The starting design was an antibody Fv modelled against a HicB family antitoxin from a type II toxin-antitoxin system.

Target sequence: MKHITITAELIKEEEGGYTVYCPELDVYTQGDDIEDAIKNLKEAAELHIEELGIENIKLKEIQRRQIEMVV

Starting design: VH: EVQLVESGGGVVQPGGSLRLSCAASGFTFSDYDMHWVRQAPGKGLEWVSVIKYKKGKKYYADSVKGRFSISRDDSKNSLYLQMNSLRTEDTALYYCAKNGSDGGRARVLLEFAIGVWGQGTTVTVSS VL: QSVLTQPPSASGTPGQRVTISCSGSSSNDFRYPINWYQQLPGTAPKLLIYSAIYRPSGVPDRFSGSKSGTSASLAISGLQSEDEADYYCAARYSGGRYVFGGGTKLTVL

In silico complex, binder last:
């Protein structure tokens, strides 16, 4: 069993629910709420890894910063 | 088996109106976003509109906004497109299309794809 | 407004590998998945590739997709005469909007 850590980027949609993106794997899905979106992203990531094979996946390094702007 | 059957196409004059219908079967209609996509003769695909299953939110291509109205009746498994103020450039084959899959393991990866298409109904706008 | 750009035509001979590109104009809106559709002459479009790389059931494995940055590519290996069709990339954008590329007419010589 191999453990990996991935990022969930959540975008609240104007129609409700969330689009969720994993930048390390370039995988998208959605959910009704944050918990549902994260559950679905984990499932989507698992399917992605099954399709490509873990040995063929290069996880992107993700760095996050918050930047304050005046508008 | 998912089936989408369009109807209501015909010949109309510029400025006229037409209402398209799409009868859906083989899936739980109320659980899916539904699209209209058109294709002018000899041209590419142009997305027209979507109606979301959650809260019934509606989105339109800029080319039809203000003239076309998408709607759905979940009790009849039906999708509609009301087309007003028709122009010659609206001449096309109009496809009804279902978002996503019919379920199953890959559903979470198909949420962002138009999955199943009807055969289309022809609209001709000419004077 | 986002635009998906495809070459208007492509060609190959039976057995060859051909690729069809799809380029976005880069932006936050292009972070959504890219899909590919096949339209055989006189028929409705069919989903060929979803989320850039996956094949629906029934699509032969000689069709494959890839994505890099704001570009996606459809590859057809072992080209066959029945692959002569129009191919469209497409993406969902924020707010539920959808966009098709201009399409690529593939000719098998």
């Amino acid at each position: 069993m191999k453990h990996i850590t991935i990022t969930a980027e959540l975008i609240k949609e104007e129609e409700g629910g969330y689009t969720v993106y994993c930048p390390e794997l370039d995988v998208y899905t959605q959910g009704d709420d944050i918990e549902d979106a994260i559950k679905n992203l984990k499932e989507a990531a698992e399917l992605h890894i099954e399709e490509l094979g873990i040995e063929n996946i290069k996880l992107k390094e993700i760095q996050r910063r918050q930047i304050e702007m005046v508008v | 088996e998912v089936q989408l059957v369009e109807s209501g196409g015909g010949v109309v004059q510029p400025g006229g109106s037409l209402r398209l219908s799409c009868a859906a079967s083989g899936f739980t209609f109320s659980d899916y976003d539904m699209h209209w996509v058109r294709q002018a003769p000899g041209k590419g695909l142009e997305w027209v509109s979507v109606i979301k299953y959650k809260k019934g939110k509606k989105y339109y291509a800029d080319s039809v906004k203000g003239r076309f109205s998408i709607s759905r009746d979940d009790s009849k498994n039906s999708l509609y497109l009301q087309m007003n103020s028709l122009r010659t450039e609206d001449t096309a084959l109009y496809y009804c299309a279902k978002n996503g899959s019919d379920g199953g393991r890959a559903r979470v990866l198909l949420e962002f794809a138009i999955g199943v298409w009807g055969q289309g109904t022809t609209v001709t706008v000419s004077s | 407004q986002s635009v998906l750009t495809q070459p208007p035509s492509a060609s190959g001979t039976p057995g060859q590998r051909v690729t069809i590109s799809c380029s976005g104009s880069s932006s936050n809106d292009f972070r959504y998945p890219i899909n590919w559709y096949q339209q055989l002459p006189g028929t409705a479009p069919k989903l060929l590739i979803y989320s850039a790389i996956y094949r629906p059931s029934g699509v032969p494995d000689r069709f494959s997709g890839s994505k890099s940055g704001t570009s996606a590519s459809l590859a057809i290996s072992g080209l066959q005469s029945e692959d002569e069709a129009d191919y469209y990339c497409a993406a969902r954008y924020s707010g539920g909007r959808y966009v098709f590329g201009g399409g690529t007419k593939l000719t098998v010589l």

Heavy and light chain residues carry the prefixes H: and L:, and target residues have none. Numbering runs sequentially along each chain, not by an antibody scheme. All structures and binding effects described here were predicted by computer, not measured in a laboratory.

CDR-H3 lay between the target's strand at Tyr28 to Gln30 and its helix around Ala44 and Leu47. CDR-L1 covered Tyr28, CDR-L2 met the helix at His48, and lysines in CDR-H2 paired with the acidic loop residues Glu15 and Asp32. Each step mutated the current lead, the best design up to that point, and was compared with it.

## Step 1: A CDR-L1 tyrosine

The first mutation was L:tyrosine 32 to arginine. The tyrosine had hydrogen-bonded to Glu13 and rested against Thr19 and Tyr28. Computed binding went down sharply, and the starting design stayed the lead. The variant could not be placed reliably, perhaps because a flexible, charged chain was a poor substitute for a flat ring on these strands.

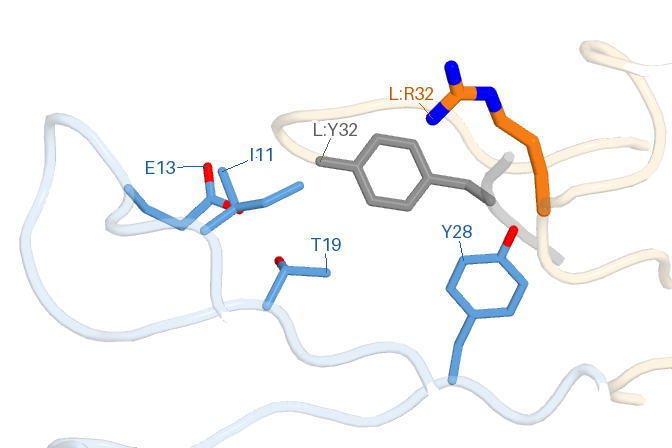
L:tyrosine 32 to arginine near Ile11, Glu13, Thr19 and Tyr28, with the old side chain gray, the new one orange and target residues blue. In every panel, a dashed line is a polar contact in that particular model; the text follows the consensus of the predictions, so the two can differ.

## Step 2: CDR-H3 and the light chain loops

This step combined H:alanine 106 to tyrosine, L:phenylalanine 30 to glycine, L:tyrosine 54 to phenylalanine and L:serine 94 to arginine. The alanine had grazed Leu47, and the tyrosine had lain against His48 and Glu51, hydrogen-bonding to the histidine. The other two had no lasting contacts.

The set was predicted to strengthen binding and became the current lead. H:Tyr106 and L:Phe54 both packed against Leu47, although the hydrogen bond to His48 was gone. L:Arg94 reached Ile11 and hydrogen-bonded to Tyr28, while L:Gly30 made no steady contact. Better burial of the greasy Leu47 may have helped, but no mutation could be credited alone.

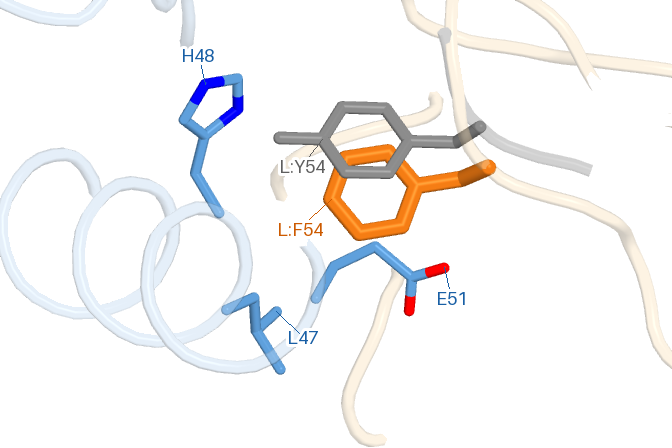
L:tyrosine 54 to phenylalanine beside Leu47, His48 and Glu51.

## Step 3: Across three loops

Next came H:lysine 54 to tyrosine, H:glutamate 111 to arginine, H:phenylalanine 112 to serine and L:phenylalanine 54 to valine. These positions had respectively held Glu15 and Asp32, Gln30, Tyr28 and Thr29, and the helix around His48. Predicted binding fell steeply, with no dependable pose. Removing a salt bridge and two packing rings at once was probably too much.

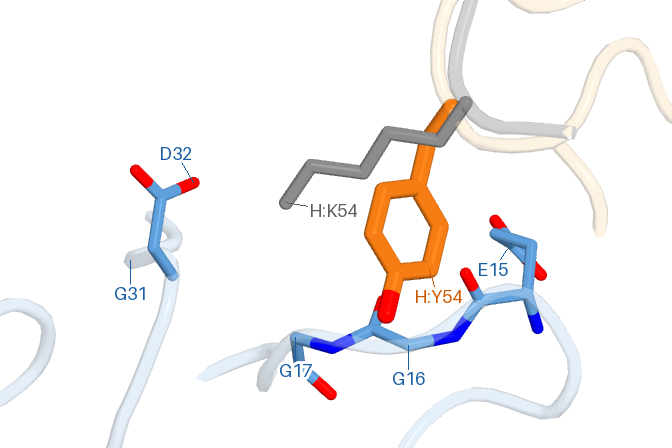
H:lysine 54 to tyrosine near Glu15, Gly16 and Asp32, with the variant laid onto the earlier design's pose.

## Step 4: Two mutations per chain

The mutations were H:lysine 57 to arginine, H:valine 108 to alanine, L:tyrosine 32 to arginine and L:isoleucine 53 to valine. The lysine had paired with Glu14, the valine had nestled against Asn40, Glu43 and Ala44, the tyrosine had covered Thr19 and Tyr28, and the isoleucine had touched Leu52.

Binding was predicted to weaken greatly, and the complex became uncertain. The smaller side chains may have left gaps, but L:Arg32 had already produced such a result alone.

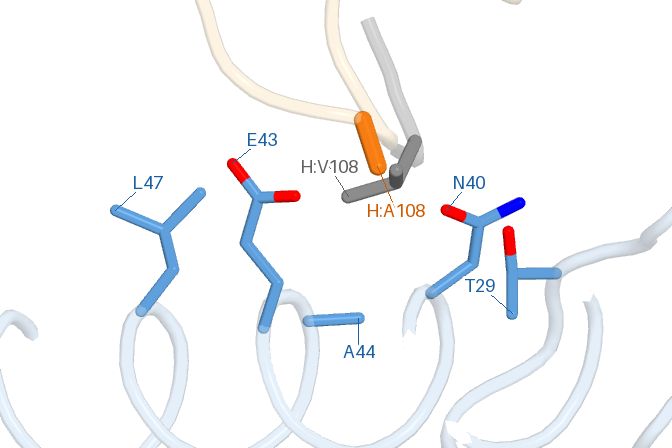
H:valine 108 to alanine among Thr29, Asn40, Glu43 and Ala44.

## Step 5: CDR-H3 and CDR-L1

H:arginine 105 to lysine accompanied L:tyrosine 32 to lysine and L:proline 33 to leucine. The arginine had lain along Leu47 and paired with Glu50, and both light chain residues had packed on Tyr28. Computed binding dropped a long way, leaving no trustworthy placement. Since the heavy chain mutation kept its charge, disturbed packing around Tyr28 was a plausible cause.

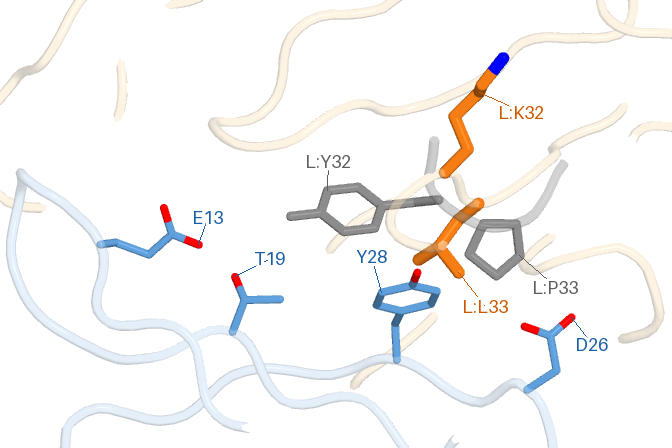
L:tyrosine 32 to lysine and L:proline 33 to leucine near Thr19 and Tyr28, with the variant overlaid on the earlier design's pose.

## Step 6: Along the strand

This variant carried H:valine 108 to proline, H:glutamate 111 to tyrosine, L:proline 33 to arginine and L:arginine 94 to glycine. The valine's backbone had hydrogen-bonded to Thr29, the glutamate to Gln30, and both light chain residues had contacted Tyr28.

The result was far weaker predicted binding and no settled pose. Proline lacks an amide hydrogen and restricts the backbone, so it may have spoiled the pairing with Thr29, though any of the four could have contributed.

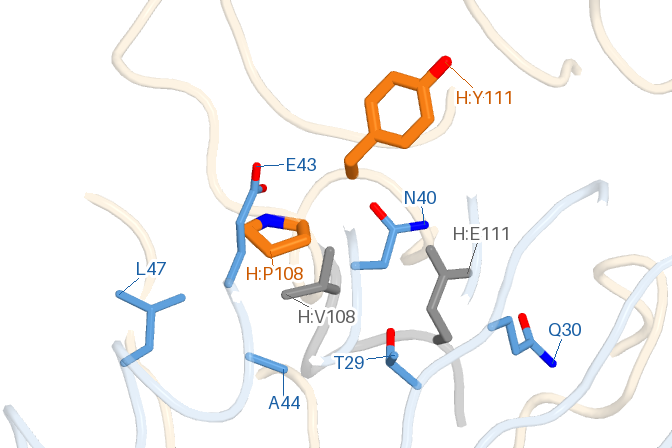
H:valine 108 to proline and H:glutamate 111 to tyrosine near Thr29, Gln30 and Ala44.

## Step 7: A CDR-H3 arginine

H:arginine 107 to leucine replaced a residue that only brushed Asn40. Computed binding went down. The leucine found no steady partner, and the salt bridges from H:Lys52 to Glu15 and H:Arg105 to Glu50 disappeared. Positive charge may have suited this acidic target even without close contact, though the local contacts did not explain those losses.

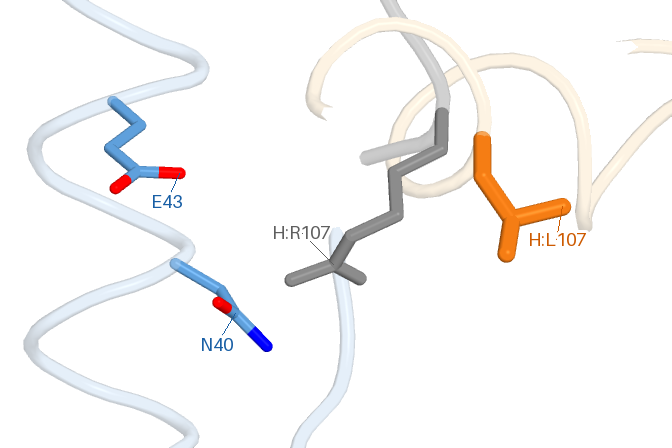
H:arginine 107 to leucine near Asn40 and Glu43.

## Step 8: Revisiting earlier positions

H:tyrosine 106 to serine, L:phenylalanine 54 to tyrosine, L:tyrosine 93 to proline and L:arginine 94 to serine were made together. The first two had covered Leu47, L:Tyr93 had no stable contact, and the arginine had met Ile11 and Tyr28.

These were predicted to weaken binding severely, and no convincing complex emerged. L:Tyr54 and L:Ser94 had been compatible with the starting pose, which cast more suspicion on the new H:Ser106 and the loop-stiffening L:Pro93.

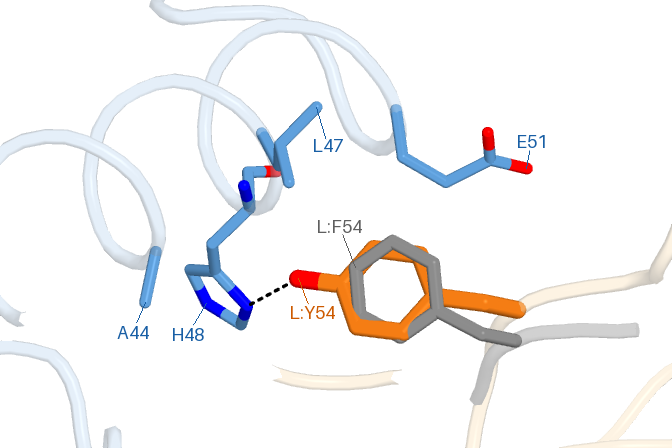
L:phenylalanine 54 to tyrosine beside Ala44, Leu47, His48 and Glu51.

## Step 9: A CDR-H3 phenylalanine

The sole mutation was H:phenylalanine 112 to leucine, where the ring had packed against Tyr28 and Thr29. Computed binding went up markedly, making this the current lead. The leucine kept those contacts and added Gln30, while H:Leu109 gained His48. L:Tyr32 lost its packing on Thr19. A smaller, more flexible hydrophobic side chain probably let the loop seat better between strand and helix.

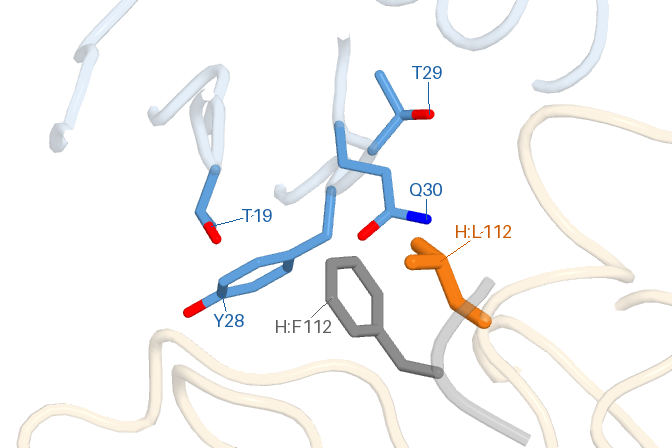
H:phenylalanine 112 to leucine with Thr19, Tyr28, Thr29 and Gln30.

## Step 10: Facing the helix

The step joined H:arginine 105 to asparagine, H:leucine 109 to methionine, H:glutamate 111 to histidine and L:serine 51 to asparagine. The arginine had bridged to Glu50, the leucine had packed on Ala44, Leu47 and His48, the glutamate had skimmed Gln30, and the serine had hydrogen-bonded to His48. Predicted binding plunged and the docking was unresolved, possibly because several holds on one helix changed together.

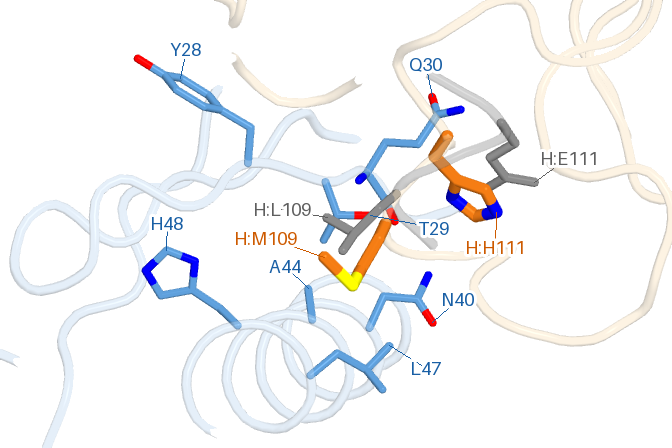
H:leucine 109 to methionine and H:glutamate 111 to histidine near Gln30, Ala44, Leu47 and His48.

## Step 11: Returning to CDR-L1

L:tyrosine 32 to arginine was tried alone in the current lead, where the tyrosine's contact was a backbone hydrogen bond to Tyr28. Again computed binding went far down, without a credible pose. Arginine could in principle make that bond too, so the ring may also have supported the loop's shape.

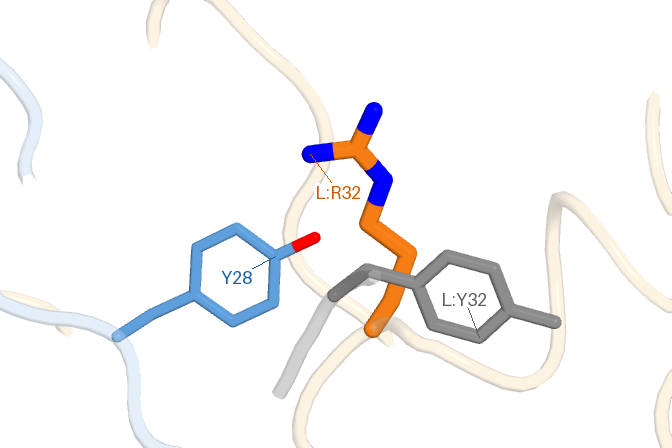
L:tyrosine 32 to arginine next to Tyr28.

## Step 12: Three arginines

Here L:tyrosine 32 to arginine came with H:lysine 52 to arginine and H:tyrosine 53 to arginine. H:Lys52 had formed a salt bridge with Glu15, H:Tyr53 had no regular partner, and L:Tyr32 had bonded to Tyr28.

The trio was predicted to weaken binding, although a pose survived. H:Arg52 kept Glu15, H:Arg53 paired with Asp32, and L:Arg32 hydrogen-bonded to Tyr28. The CDR-H2 arginines may have partly offset the missing light chain ring.

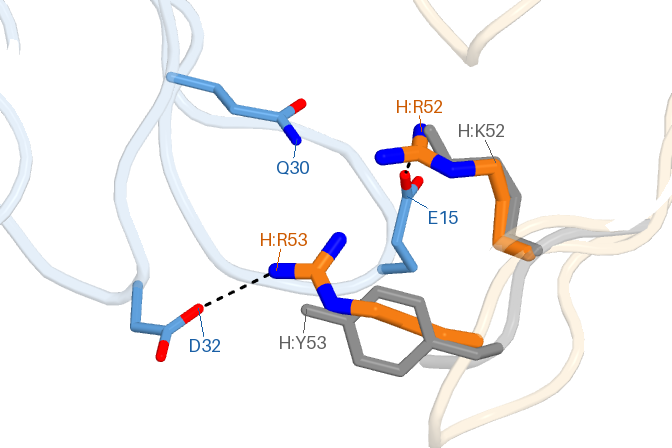
H:lysine 52 to arginine and H:tyrosine 53 to arginine near Glu15, Gln30 and Asp32.

## Step 13: CDR-H2 and the base of CDR-H3

H:lysine 52 to arginine was now combined with H:tyrosine 59 to arginine and H:glycine 115 to leucine. The lysine had bridged to Glu15, the tyrosine had hydrogen-bonded to it, and the glycine had no persistent contact.

Computed binding went up, and the variant became the current lead. Both arginines formed salt bridges with Glu15, while H:Leu115 made no steady contact. Extra positive charge at this acidic loop was the likeliest reason, although an indirect effect of the leucine remained possible.

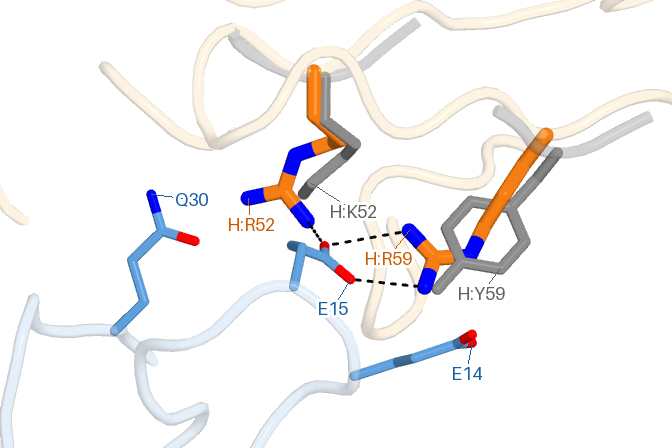
H:tyrosine 59 to arginine and H:lysine 52 to arginine with Glu14, Glu15 and Gln30.

## Step 14: Two arginines and a leucine

The mutations were H:arginine 52 to lysine, H:leucine 109 to proline and L:arginine 92 to threonine. These residues had engaged Glu15, the helix from Ala44 to His48, and Gln30, respectively. Binding was predicted to weaken drastically, with no clear placement. Lysine had served at H:52 before, so lost helix packing or the lost hydrogen bond to Gln30 seemed more likely to blame.

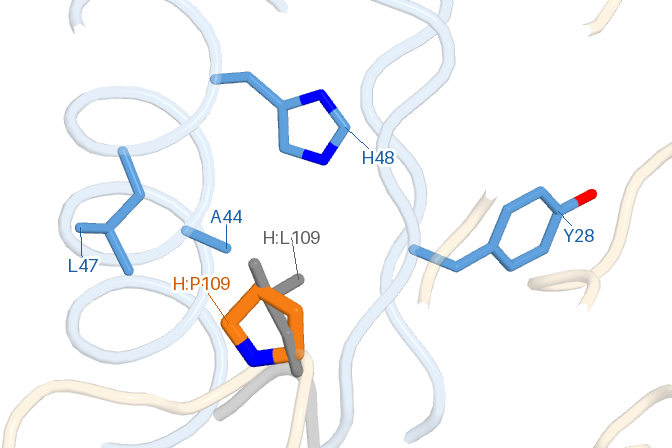
H:leucine 109 to proline near Tyr28, Ala44, Leu47 and His48.

## Step 15: Around the rim

H:tyrosine 53 to tryptophan joined L:arginine 31 to asparagine and L:serine 51 to methionine. The tyrosine had grazed Asp32, the arginine had paired with Glu9 and lain on Tyr21, and the serine had hydrogen-bonded to His48.

Computed binding declined. The tryptophan still only grazed Asp32, the asparagine merely brushed Asp26 and Tyr28, and the methionine packed on His48 without a hydrogen bond. Giving up those polar interactions probably cost more than the added bulk returned.

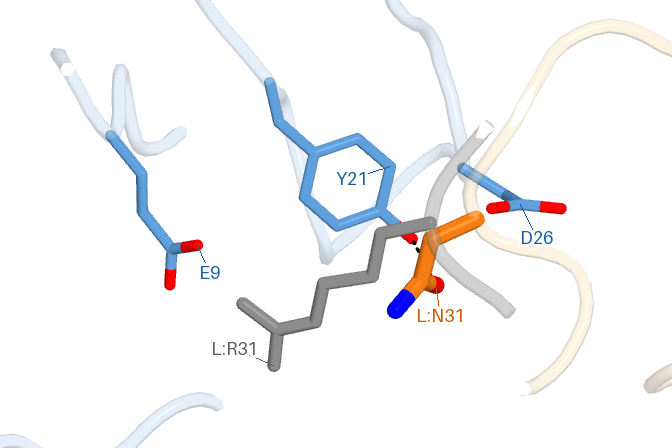
L:arginine 31 to asparagine near Glu9, Tyr21 and Asp26.

## Step 16: Two valines and an arginine

This step made H:leucine 112 to valine, L:proline 33 to valine and L:glycine 95 to arginine. The leucine had spanned Tyr28 to Gln30, the proline had packed on Tyr28, and the glycine had lightly touched Glu13 and Glu15.

Predicted binding went down heavily. L:Val33 still met Tyr28 and L:Arg95 gained a salt bridge to Glu13, but H:Val112 retained only Gln30. Valine was probably too short there, though it was not tested alone.

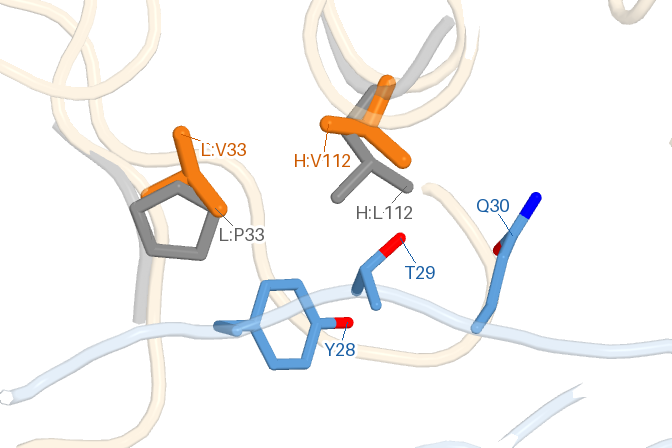
H:leucine 112 to valine and L:proline 33 to valine beside Tyr28, Thr29 and Gln30.

## Step 17: A CDR-L2 phenylalanine

L:phenylalanine 54 to leucine altered a ring that had covered Leu47, His48 and Glu51. It was predicted to weaken binding substantially. The leucine touched only Glu51, while H:Leu109 lost His48 and H:Leu112 lost Tyr28. This stretch of helix apparently needed a broad aromatic face, which both tyrosine and phenylalanine had supplied.

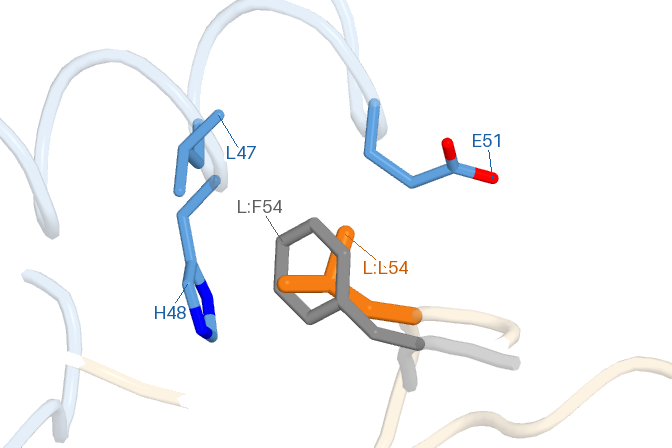
L:phenylalanine 54 to leucine with Leu47, His48 and Glu51.

## The resulting design

The best design came from step 13, with a confidently modelled interface and far stronger predicted binding than the start. It carried H:Tyr106, L:Gly30, L:Phe54 and L:Arg94 from step 2, H:Leu112 from step 9, and H:Arg52, H:Arg59 and H:Leu115 from step 13.

Final design: VH: EVQLVESGGGVVQPGGSLRLSCAASGFTFSDYDMHWVRQAPGKGLEWVSVIRYKKGKKRYADSVKGRFSISRDDSKNSLYLQMNSLRTEDTALYYCAKNGSDGGRYRVLLELAILVWGQGTTVTVSS VL: QSVLTQPPSASGTPGQRVTISCSGSSSNDGRYPINWYQQLPGTAPKLLIYSAIFRPSGVPDRFSGSKSGTSASLAISGLQSEDEADYYCAARYRGGRYVFGGGTKLTVL

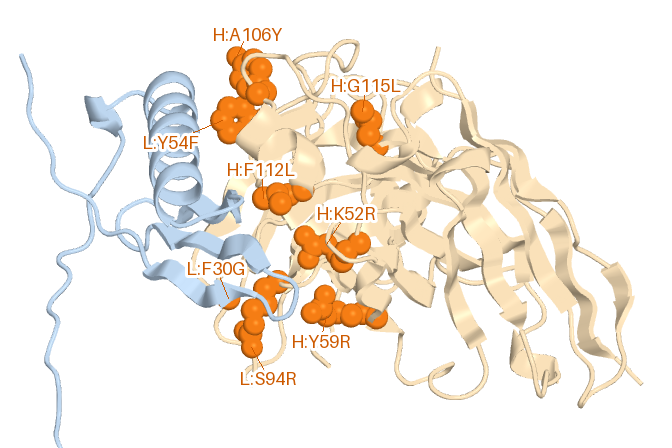
The whole final complex, with the target pale blue, the binder pale orange and side chains that differ from the start as orange spheres.

## What the target wants

The predictions favored a hydrophobic center between strand and helix. H:Val108 and H:Leu109 packed against the helix, H:Tyr106 covered Leu47, and L:Tyr32 and L:Pro33 lay on Tyr28. Single mutations gave the firmest evidence, favoring leucine over phenylalanine at H:112, phenylalanine over leucine at L:54, tyrosine over arginine at L:32, and arginine over leucine at H:107.

Around that center, the models favored positive side chains facing acidic ones: H:Arg52 and H:Arg59 at Glu15, H:Lys54 at Asp32, H:Arg105 at Glu50, and L:Arg31 at Glu9.

They argued against basic residues at L:32 and, on evidence from combined mutations only, against prolines at H:108 or H:109 and short side chains at H:112. A new salt bridge at the rim did not make up for disturbed packing at the center.